The starting design is a 72-residue minibinder that lays two helices, joined by a long, acidic loop, against the oxidoreductase swnR. Its structures and all effects on binding come from computation, not from measurement.

Target: MRVAIAGYGDLTRYICEEFVKAGHVLVILTRSYKPQLESQGVAQAITDYSPSSLRAPLADCEVLISTISDISSAYTNVHRNLILACQESPRCKRFIPAEFVADIEAYPDEPGFYYAPHEPIREMLRGQTDLEWTLVCIGWLSDYFVPSKNRHIKDIGEFHPMNWAGNKIVIPGTGNEPVDFTWARDVVRGLASLIEAPRGSWEPYTFMSGERSCWNDATRLAVQKYRPGIPIQHVSLHSVAGMIKTAKDENTEVLADYYLLSISQACAIPTDKVEAHREKYFSGVTFRSLRDGLCQVDEHPDSIL

Starting design: MRDRDEDRDERMREHIKLYAEILAWRRWRRRRKEDGIEDDDDDDFTLRPEFLDDSMRRRVLNFADRFLENNR

Computed backbone of the complex, before any changes:
């Protein structure tokens, strides 16, 4: 089917690989020309995300998936226009906004920096029946645990415990809090399967997971392989509370929100819901463990997982 | 001397209370930002029952349930 993808973010790079393999035809919506898309033979449409500029590129699409990530009102403004453009379209009646983190059914305000820009979009979707939609919950991406050459996912520095540029590993909480980890390629394979599901079968929330683990276990595997002997520290909930109360800049607020995302256990995706959705939508999709991905790097050291 | 069950229960209650305080603090900060009120170094926040709506209470209970599940 013909699928529109809003944004050329890290997740879109996996979409360009996997959706084409699954037989879908893509149009990537971008604000500026991307030479990488041309070299791959993937169609792109330059847009300012106004509804009028979106009309033509969406005309033959059946689904719009956003990968646009932003913690400001820019997220809200773009996603509102994406929804309006889909509502004007005679055919593009399925929409997936850019979520892809916490169990926001149970924890709608995690991570904290997403609540203000995302909640108006979630409310807009809940308040209409023209578009079929879903909010995708996946826990943490596994990708941050491997070197940059093995992933399209870019580093986020101190916002991830594996902080490749840093001299230490900082684990939120005790490190034993449950966390689900999912590889970006497996999320995208799931999305390719999800858009083939019968119209009307989507639920307000869609749950994917590669594996239930915790930060202690996940970081131990990656540290033993890539950074043996690196110091490991923990950040307590008490310390995070202090950070939130005294923060004077956006970076500190975002860091505290990342710590709380893990300590709150909002990235523990309910196992019963993951299993139900594997049966309903993802029977042909393999969701890899962290260990599976690390083994693939051993077998193919220069591959993108 | 406290036994291990009493110490565990006290740590659990303290942990849950702290999480509730963080949720209330975030709501309070968001309301001030939306109203255009800048932060004041003299502002002091104390958790009050009226800062927690039903949704936040359910999330605190969800946190407590998951925390208990993981420490059995």
């Amino acid at each position: 089917m013909r699928v529109a993808i809003a944004g050329y973010g890290d997740l879109t790079r996996y979409i360009c690989e996997e959706f084409v393999k699954a037989g879908h035809v893509l149009v990537i919506l971008t604000r500026s020309y991307k030479p990488q898309l041309e070299s791959q033979g993937v169609a792109q449409a330059i847009t300012d995300y106004s509804p009028s500029s979106l009309r033509a590129p969406l005309a033959d699409c059946e689904v719009l998936i956003s990968t646009i990530s932003d913690i400001s009102s820019a997220y809200t403004n773009v996603h509102r226009n994406l929804i309006l453009a889909c509502q004007e379209s005679p055919r593009c009646k399925r929409f997936i906004p850019a979520e892809f983190v916490a169990d926001i059914e149970a924890y709608p305000d995690e991570p904290g920096f997403y609540y203000a820009p995302h909640e108006p979009i979630r409310e807009m979707l809940r308040g209409q029946t023209d578009l079929e939609w879903t909010l995708v919950c996946i826990g943490w991406l596994s990708d941050y645990f491997v070197p940059s050459k093995n992933r399209h996912i870019k580093d986020i520095g101190e916002f991830h415990p594996m902080n490749w540029a840093g001299n230490k590993i900082v684990i939120p909480g005790t490190g034993n809090e449950p966390v689900d980890f999912t590889w970006a390629r497996d999320v995208v394979r799931g999305l390719a399967s999800l858009i083939e599901a019968p119209r009307g079968s989507w639920e307000p929330y869609t749950f994917m997971s590669g594996e239930r683990s915790c930060w202690n276990d996940a970081t131990r595997l990656a540290v033993q392989k890539y950074r043996p002997g690196i110091p490991i520290q923990h950040v307590s909930l008490h310390s995070v509370a202090g950070m939130i109360k005294t923060a004077k800049d956006e970076n500190t607020e975002v860091l505290a929100d990342y710590y709380l995302l893990s300590i709150s256990q909002a990235c523990a995706i309910p196992t019963d819901k993951v299993e139900a959705h594997r049966e309903k939508y993802f029977s042909g999709v393999t969701f890899r463990s962290l260990r599976d991905g690390l083994c693939q790097v051993d077998e193919h050291p220069d591959s993108i997982l | 001397m406290r036994d291990r069950d009493e110490d565990r229960d006290e740590r659990m209650r303290e942990h849950i209370k702290l999480y509730a305080e963080i949720l209330a603090w975030r709501r309070w900060r968001r309301r001030r930002k939306e109203d255009g009120i800048e932060d004041d170094d003299d502002d002091d926040f104390t958790l009050r029952p009226e800062f927690l709506d039903d949704s936040m209470r359910r999330r605190v209970l969800n946190f407590a349930d998951r925390f208990l599940e993981n420490n059995r």

On the binder's first helix, His15, Leu18, Tyr19, Ile22 and Trp25 cover a largely nonpolar helical surface that includes the target's Leu237, Ala241, Ile244 and Leu260. The binder's Arg26, Arg29 and Arg59 pair with target carboxylates, while the end of its second helix rests on target loops at Tyr107, Pro178 and Gln265. Every substitution below is in the binder.

## Step 1: His15Glu

Scoring His15Glu suggests far better binding, and it becomes the working design. His15 packs against the target's Leu237, whereas the glutamate only grazes Leu237 and His238. Elsewhere, the binder's Phe45 settles onto Ala241 and its Trp25 leaves Lys245. These modest changes do not explain so large a gain, though the added negative charge may contribute.

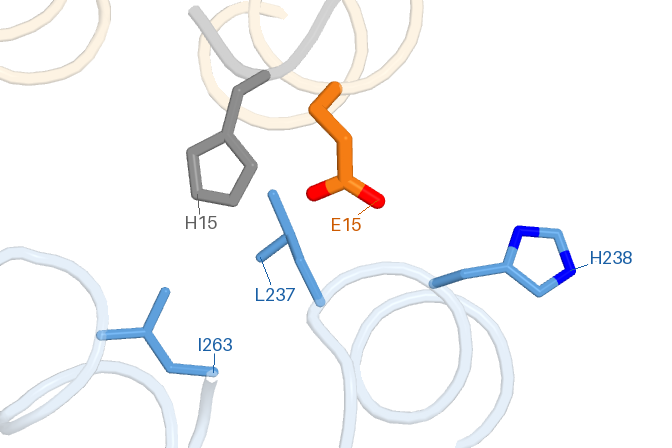
His15Glu beside the target's Leu237, His238 and Ile263, with the old side chain gray, the new one orange and target residues blue. In every panel, a dashed line is a polar contact in that particular model; the text goes by what most predictions agree on, which may be fewer bonds.

## Step 2: Ile22Leu/Arg26Asp/Arg29His/Asn62Ile

According to the prediction, the Ile22Leu/Arg26Asp/Arg29His/Asn62Ile variant binds far worse than the working design, with no reliable placement on the target. Arg26 normally pairs with the target's Asp109 and Glu110, so an aspartate there would probably be repelled. But the side chains that bond to the target's Glu253 and Tyr107 are replaced too, and no single substitution can be blamed.

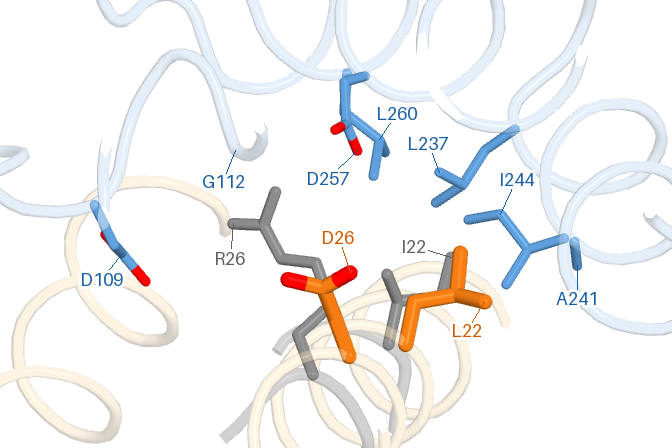
Ile22Leu and Arg26Asp near the target's Asp109, Leu237, Ala241, Asp257 and Leu260.

## Step 3: Ile22Gly

Ile22Gly is predicted to weaken binding severely, and the binder finds no convincing position. Ile22 fills the space between the target's Leu237, Ala241 and Leu260. Glycine likely leaves a cavity there and loosens the helix as well.

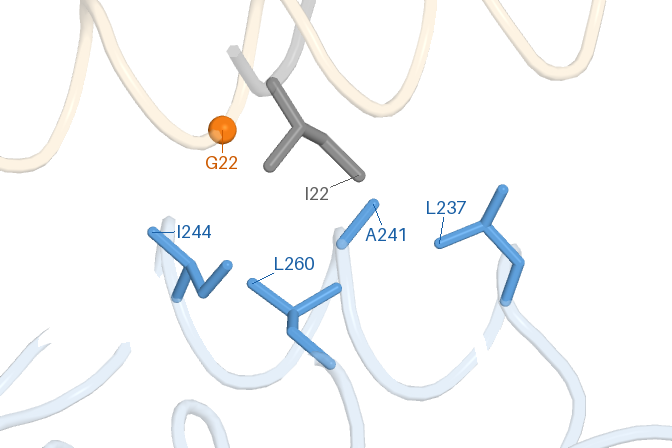
Ile22Gly among the target's Leu237, Ala241, Ile244 and Leu260.

## Step 4: Arg29Tyr

Scoring Arg29Tyr suggests poorer binding. Arg29 forms a salt bridge with the target's Glu253, while tyrosine finds no lasting partner, and the binder's Phe45 slips off Ala241. A flexible, positive side chain may suit this acidic neighborhood better than a neutral ring.

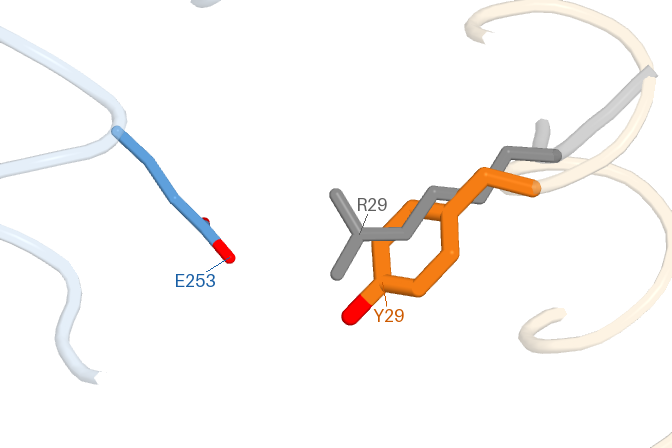
Arg29Tyr and the target's Glu253.

## Step 5: Glu15Arg

The Glu15Arg variant is modelled as binding far worse than the working design, without a dependable docked position. The glutamate only brushes the target's Leu237 and His238, so there is little packing to lose. Charge reversal or the longer side chain is the likelier cause.

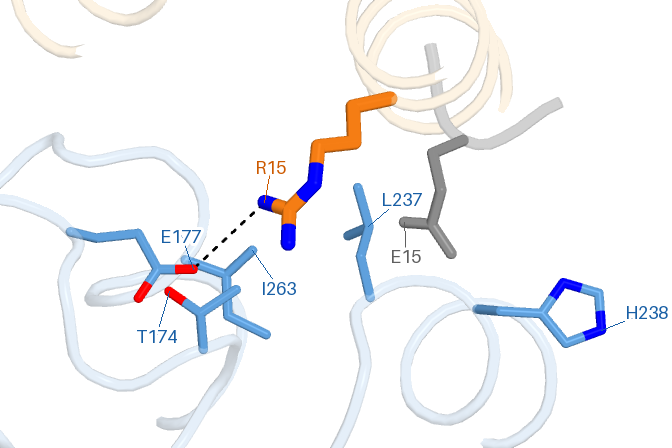
Glu15Arg near the target's Glu177, Leu237, His238 and Ile263.

## Step 6: Ile22Val/Arg30Trp

Ile22Val/Arg30Trp weakens predicted binding. Valine keeps the target's Ala241 and Leu260 but no longer reaches Leu237. Tryptophan retains the contact with Tyr115 and adds Ala116. The binder's Trp25 also regains Lys245, and its Arg26 picks up Asp257 and the backbone of Asp109. Thinner packing at position 22 could outweigh these additions, but the tryptophan might be responsible instead.

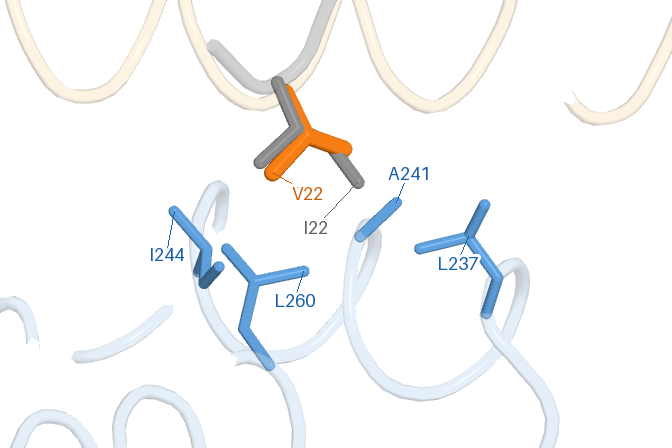
Ile22Val among the target's Leu237, Ala241, Ile244 and Leu260.

## Step 7: Asn62Tyr

Scoring Asn62Tyr points to poorer binding. Asn62 hydrogen-bonds to the target's Tyr107, and the new ring simply packs against that residue. A small polar partner seems to fit this spot on the second helix better than an aromatic one.

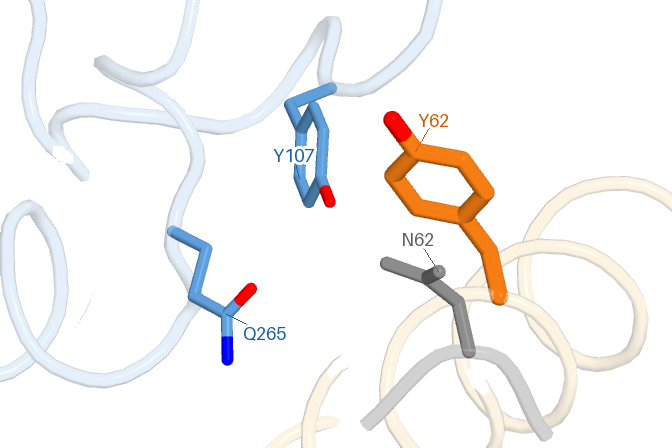
Asn62Tyr beside the target's Tyr107 and Gln265.

## Step 8: Arg26Tyr/Arg59Gly

According to the prediction, Arg26Tyr/Arg59Gly binds far worse than the working design. Both arginines form salt bridges with the target's Asp109 and Glu110. Tyr26 instead packs against Ile244 and hydrogen-bonds to Asp257, while Gly59 only skims Ala106 and Tyr107.

The binder shifts, bringing its Tyr19, Leu23 and Arg27 to the acidic pair and breaking the hydrogen bond from Asn62. These new contacts apparently cannot replace the two arginines, whose separate contributions remain unknown.

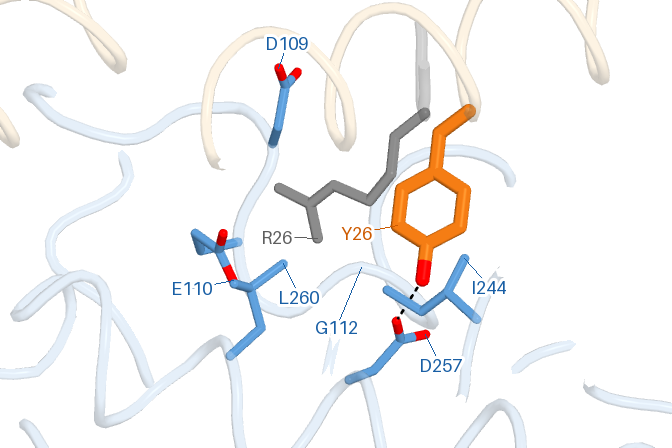
Arg26Tyr near the target's Asp109, Glu110, Ile244 and Asp257.

## Step 9: Leu18Gln

Leu18Gln is expected to weaken binding. Like leucine, glutamine lies against the target's Leu237, His238 and Ala241, and it adds hydrogen bonds to the side chain and backbone of His238. The binder's Phe45, however, loses Ala241. The new bonds probably do not repay the cost of taking an amide out of water and onto a greasy surface.

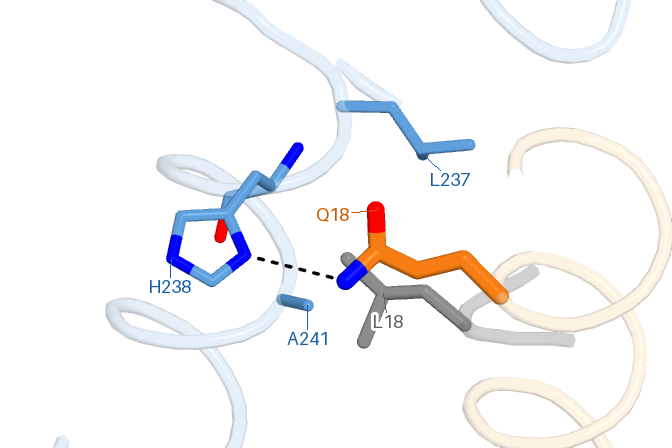
Leu18Gln against the target's Leu237, His238 and Ala241.

## Step 10: Arg48Asp/Leu61Ala

Scoring Arg48Asp/Leu61Ala suggests poorer binding. Neither position, one in the loop and one on the second helix, holds a persistent contact with the target before or after. The binder's Phe45 does lose Ala241, so the effect may pass through the binder's own fold, but the contacts leave this open.

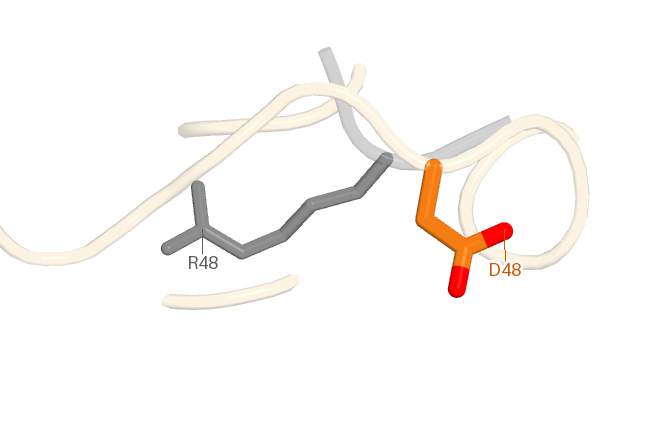
Arg48Asp, with no target residue close enough to be drawn.

## Step 11: Glu15His/Ile22Lys/Arg30Trp/Phe63Trp

The Glu15His/Ile22Lys/Arg30Trp/Phe63Trp variant is predicted to bind far worse than the working design and cannot be placed with confidence. It undoes step 1 and puts a charge where Ile22 meets the target's Leu237, Ala241 and Leu260. Either could be costly, and neither can be separated from the tryptophans, which replace side chains touching the target's Tyr115 and, lightly, Leu237 and Ile263.

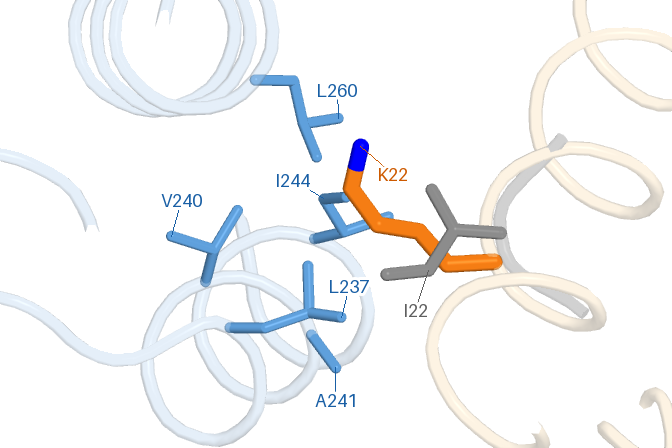
Ile22Lys, laid onto the working design's pose, among the target's Leu237, Val240, Ala241, Ile244 and Leu260.

## Step 12: Glu21Ser/Arg29Lys

Glu21Ser/Arg29Lys strengthens predicted binding, and both substitutions enter the working design. Position 21 has no stable target contact as either residue. Lys29 keeps the positive charge but gives up the salt bridge to the target's Glu253, so that bridge is evidently dispensable. Farther away, the binder's Arg66 gains packing and a salt bridge with Glu177. That may help, though neither substitution can be credited alone.

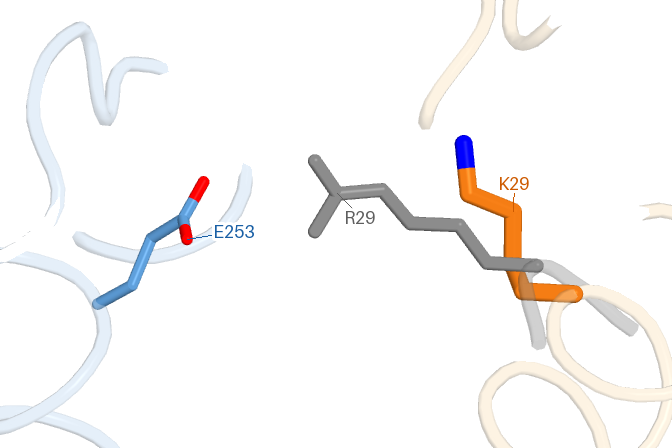
Arg29Lys and the target's Glu253.

## Step 13: Leu18Gln

Scoring Leu18Gln on the new working design suggests poorer binding. Glutamine again hydrogen-bonds to the target's His238, but now loses Ala241, and the binder's Phe45 leaves Ile244. Added contacts from the binder's Ile22, Arg66 and Asn70 do not appear to compensate. Two backgrounds now argue for a nonpolar residue at position 18.

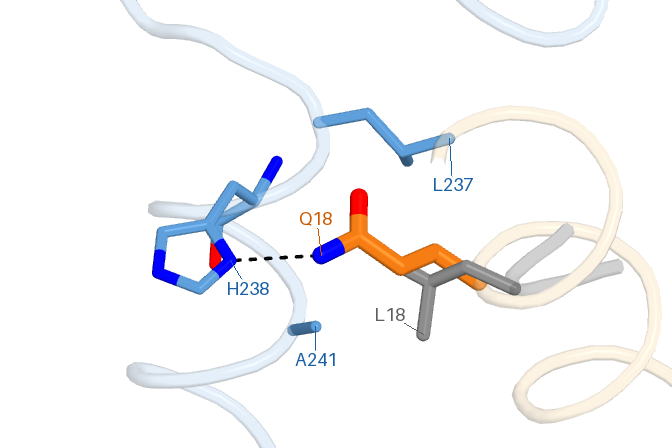
Leu18Gln in the new background, beside the target's Leu237, His238 and Ala241.

## Step 14: Glu15Arg/Arg30Lys/Asp43Val/Phe45Leu

According to the prediction, Glu15Arg/Arg30Lys/Asp43Val/Phe45Leu binds far worse than the working design. Arg15 trades the target's Leu237 for a salt bridge with Glu177, which the binder's Arg66 loses. Lys30 stays on Tyr115. In the loop, Phe45 spans the target's Ala241, Ile244 and Lys245, but leucine reaches only Ala241, leaving the other two to Val43. Step 5 makes Arg15 the main suspect, though the smaller side chain at 45 may add to the loss.

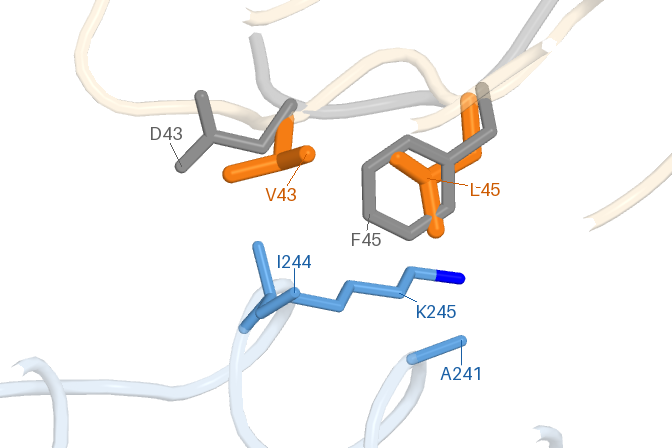
Phe45Leu and Asp43Val against the target's Ala241, Ile244 and Lys245.

## Step 15: Asp43Thr

Asp43Thr leaves predicted binding about where it is, and the working design keeps its aspartate. Asp43 only grazes the target's Lys245, while threonine packs against it. The closer fit may just offset the loss of a negative charge near the lysine.

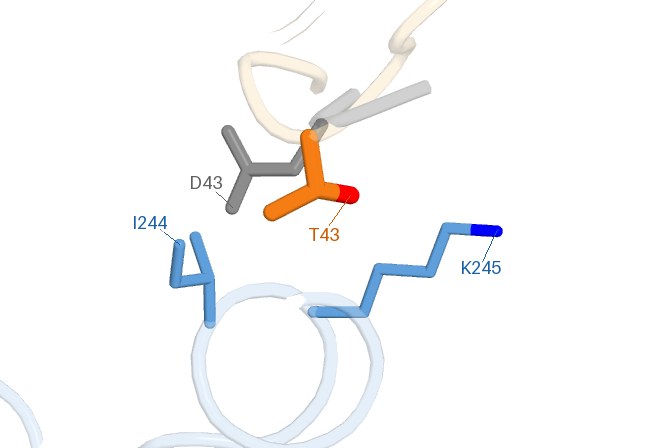
Asp43Thr near the target's Ile244 and Lys245.

## Step 16: Asp9Met/Asp43Thr/Arg66Lys/Phe67Trp

Scoring Asp9Met/Asp43Thr/Arg66Lys/Phe67Trp suggests better binding, and all four are kept. Positions 9 and 67 make no sustained target contact before or after, and Thr43 only brushes the target's Lys245. Lys66 gives up arginine's salt bridge with Glu177 and packs against Gln265. The binder's Asn70 now rests on Glu177 and forms backbone hydrogen bonds with Thr174 and Asn176, while its Glu15 and Ile22 lose Leu237.

The better-anchored helix end may explain the gain. Asp43Thr made little difference alone, so the other three, or the combination, probably account for it.

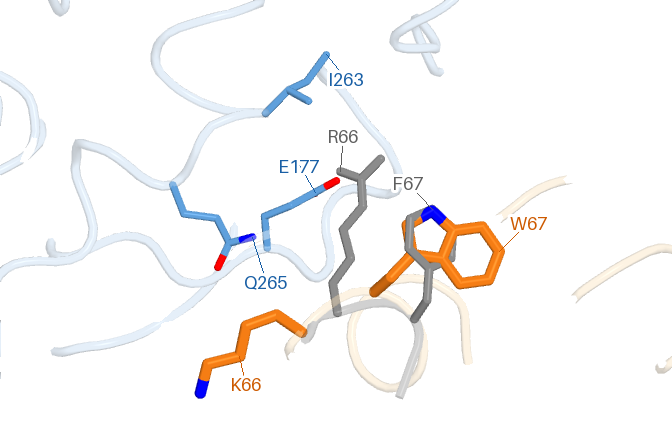
Arg66Lys and Phe67Trp near the target's Glu177, Ile263 and Gln265.

## The final design

The best design overall carries Asp9Met/His15Glu/Glu21Ser/Arg29Lys/Asp43Thr/Arg66Lys/Phe67Trp. It is predicted to bind far better than the start, with a confidently modelled interface.

Final design: MRDRDEDRMERMREEIKLYASILAWRRWKRRRKEDGIEDDDDTDFTLRPEFLDDSMRRRVLNFADKWLENNR

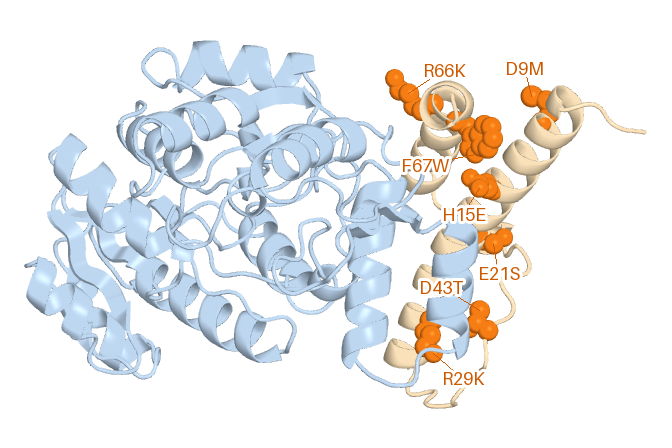
The final complex, with the target pale blue, the binder pale orange and side chains that differ from the start as orange spheres.

## What the target wants

The predictions favor nonpolar cover over the target's Leu237, Ala241 and Ile244, supplied by the binder's Leu18, Trp25 and Phe45. Isoleucine remains the preferred residue at 22, although its contacts are less evident in the final model. Alongside, the binder's Tyr19 rests on Ser264 and its Arg30 on Tyr115.

The target's Asp109, Glu110 and Asp257 appear to call for positive partners, here Arg26 and Arg59. At the end of the second helix, Lys66, Asn70 and Arg72 hold the target's Gln265 and the loop from Thr174 to Glu177. Glutamate is favored at binder position 15, despite scant contact, and asparagine at 62.

The predictions disfavor arginine at 15, glutamine at 18, glycine at 22, tyrosine at 29 or 62, and removing the arginines at 26 and 59 together. An extra hydrogen bond or salt bridge does not by itself signal better predicted binding on this surface.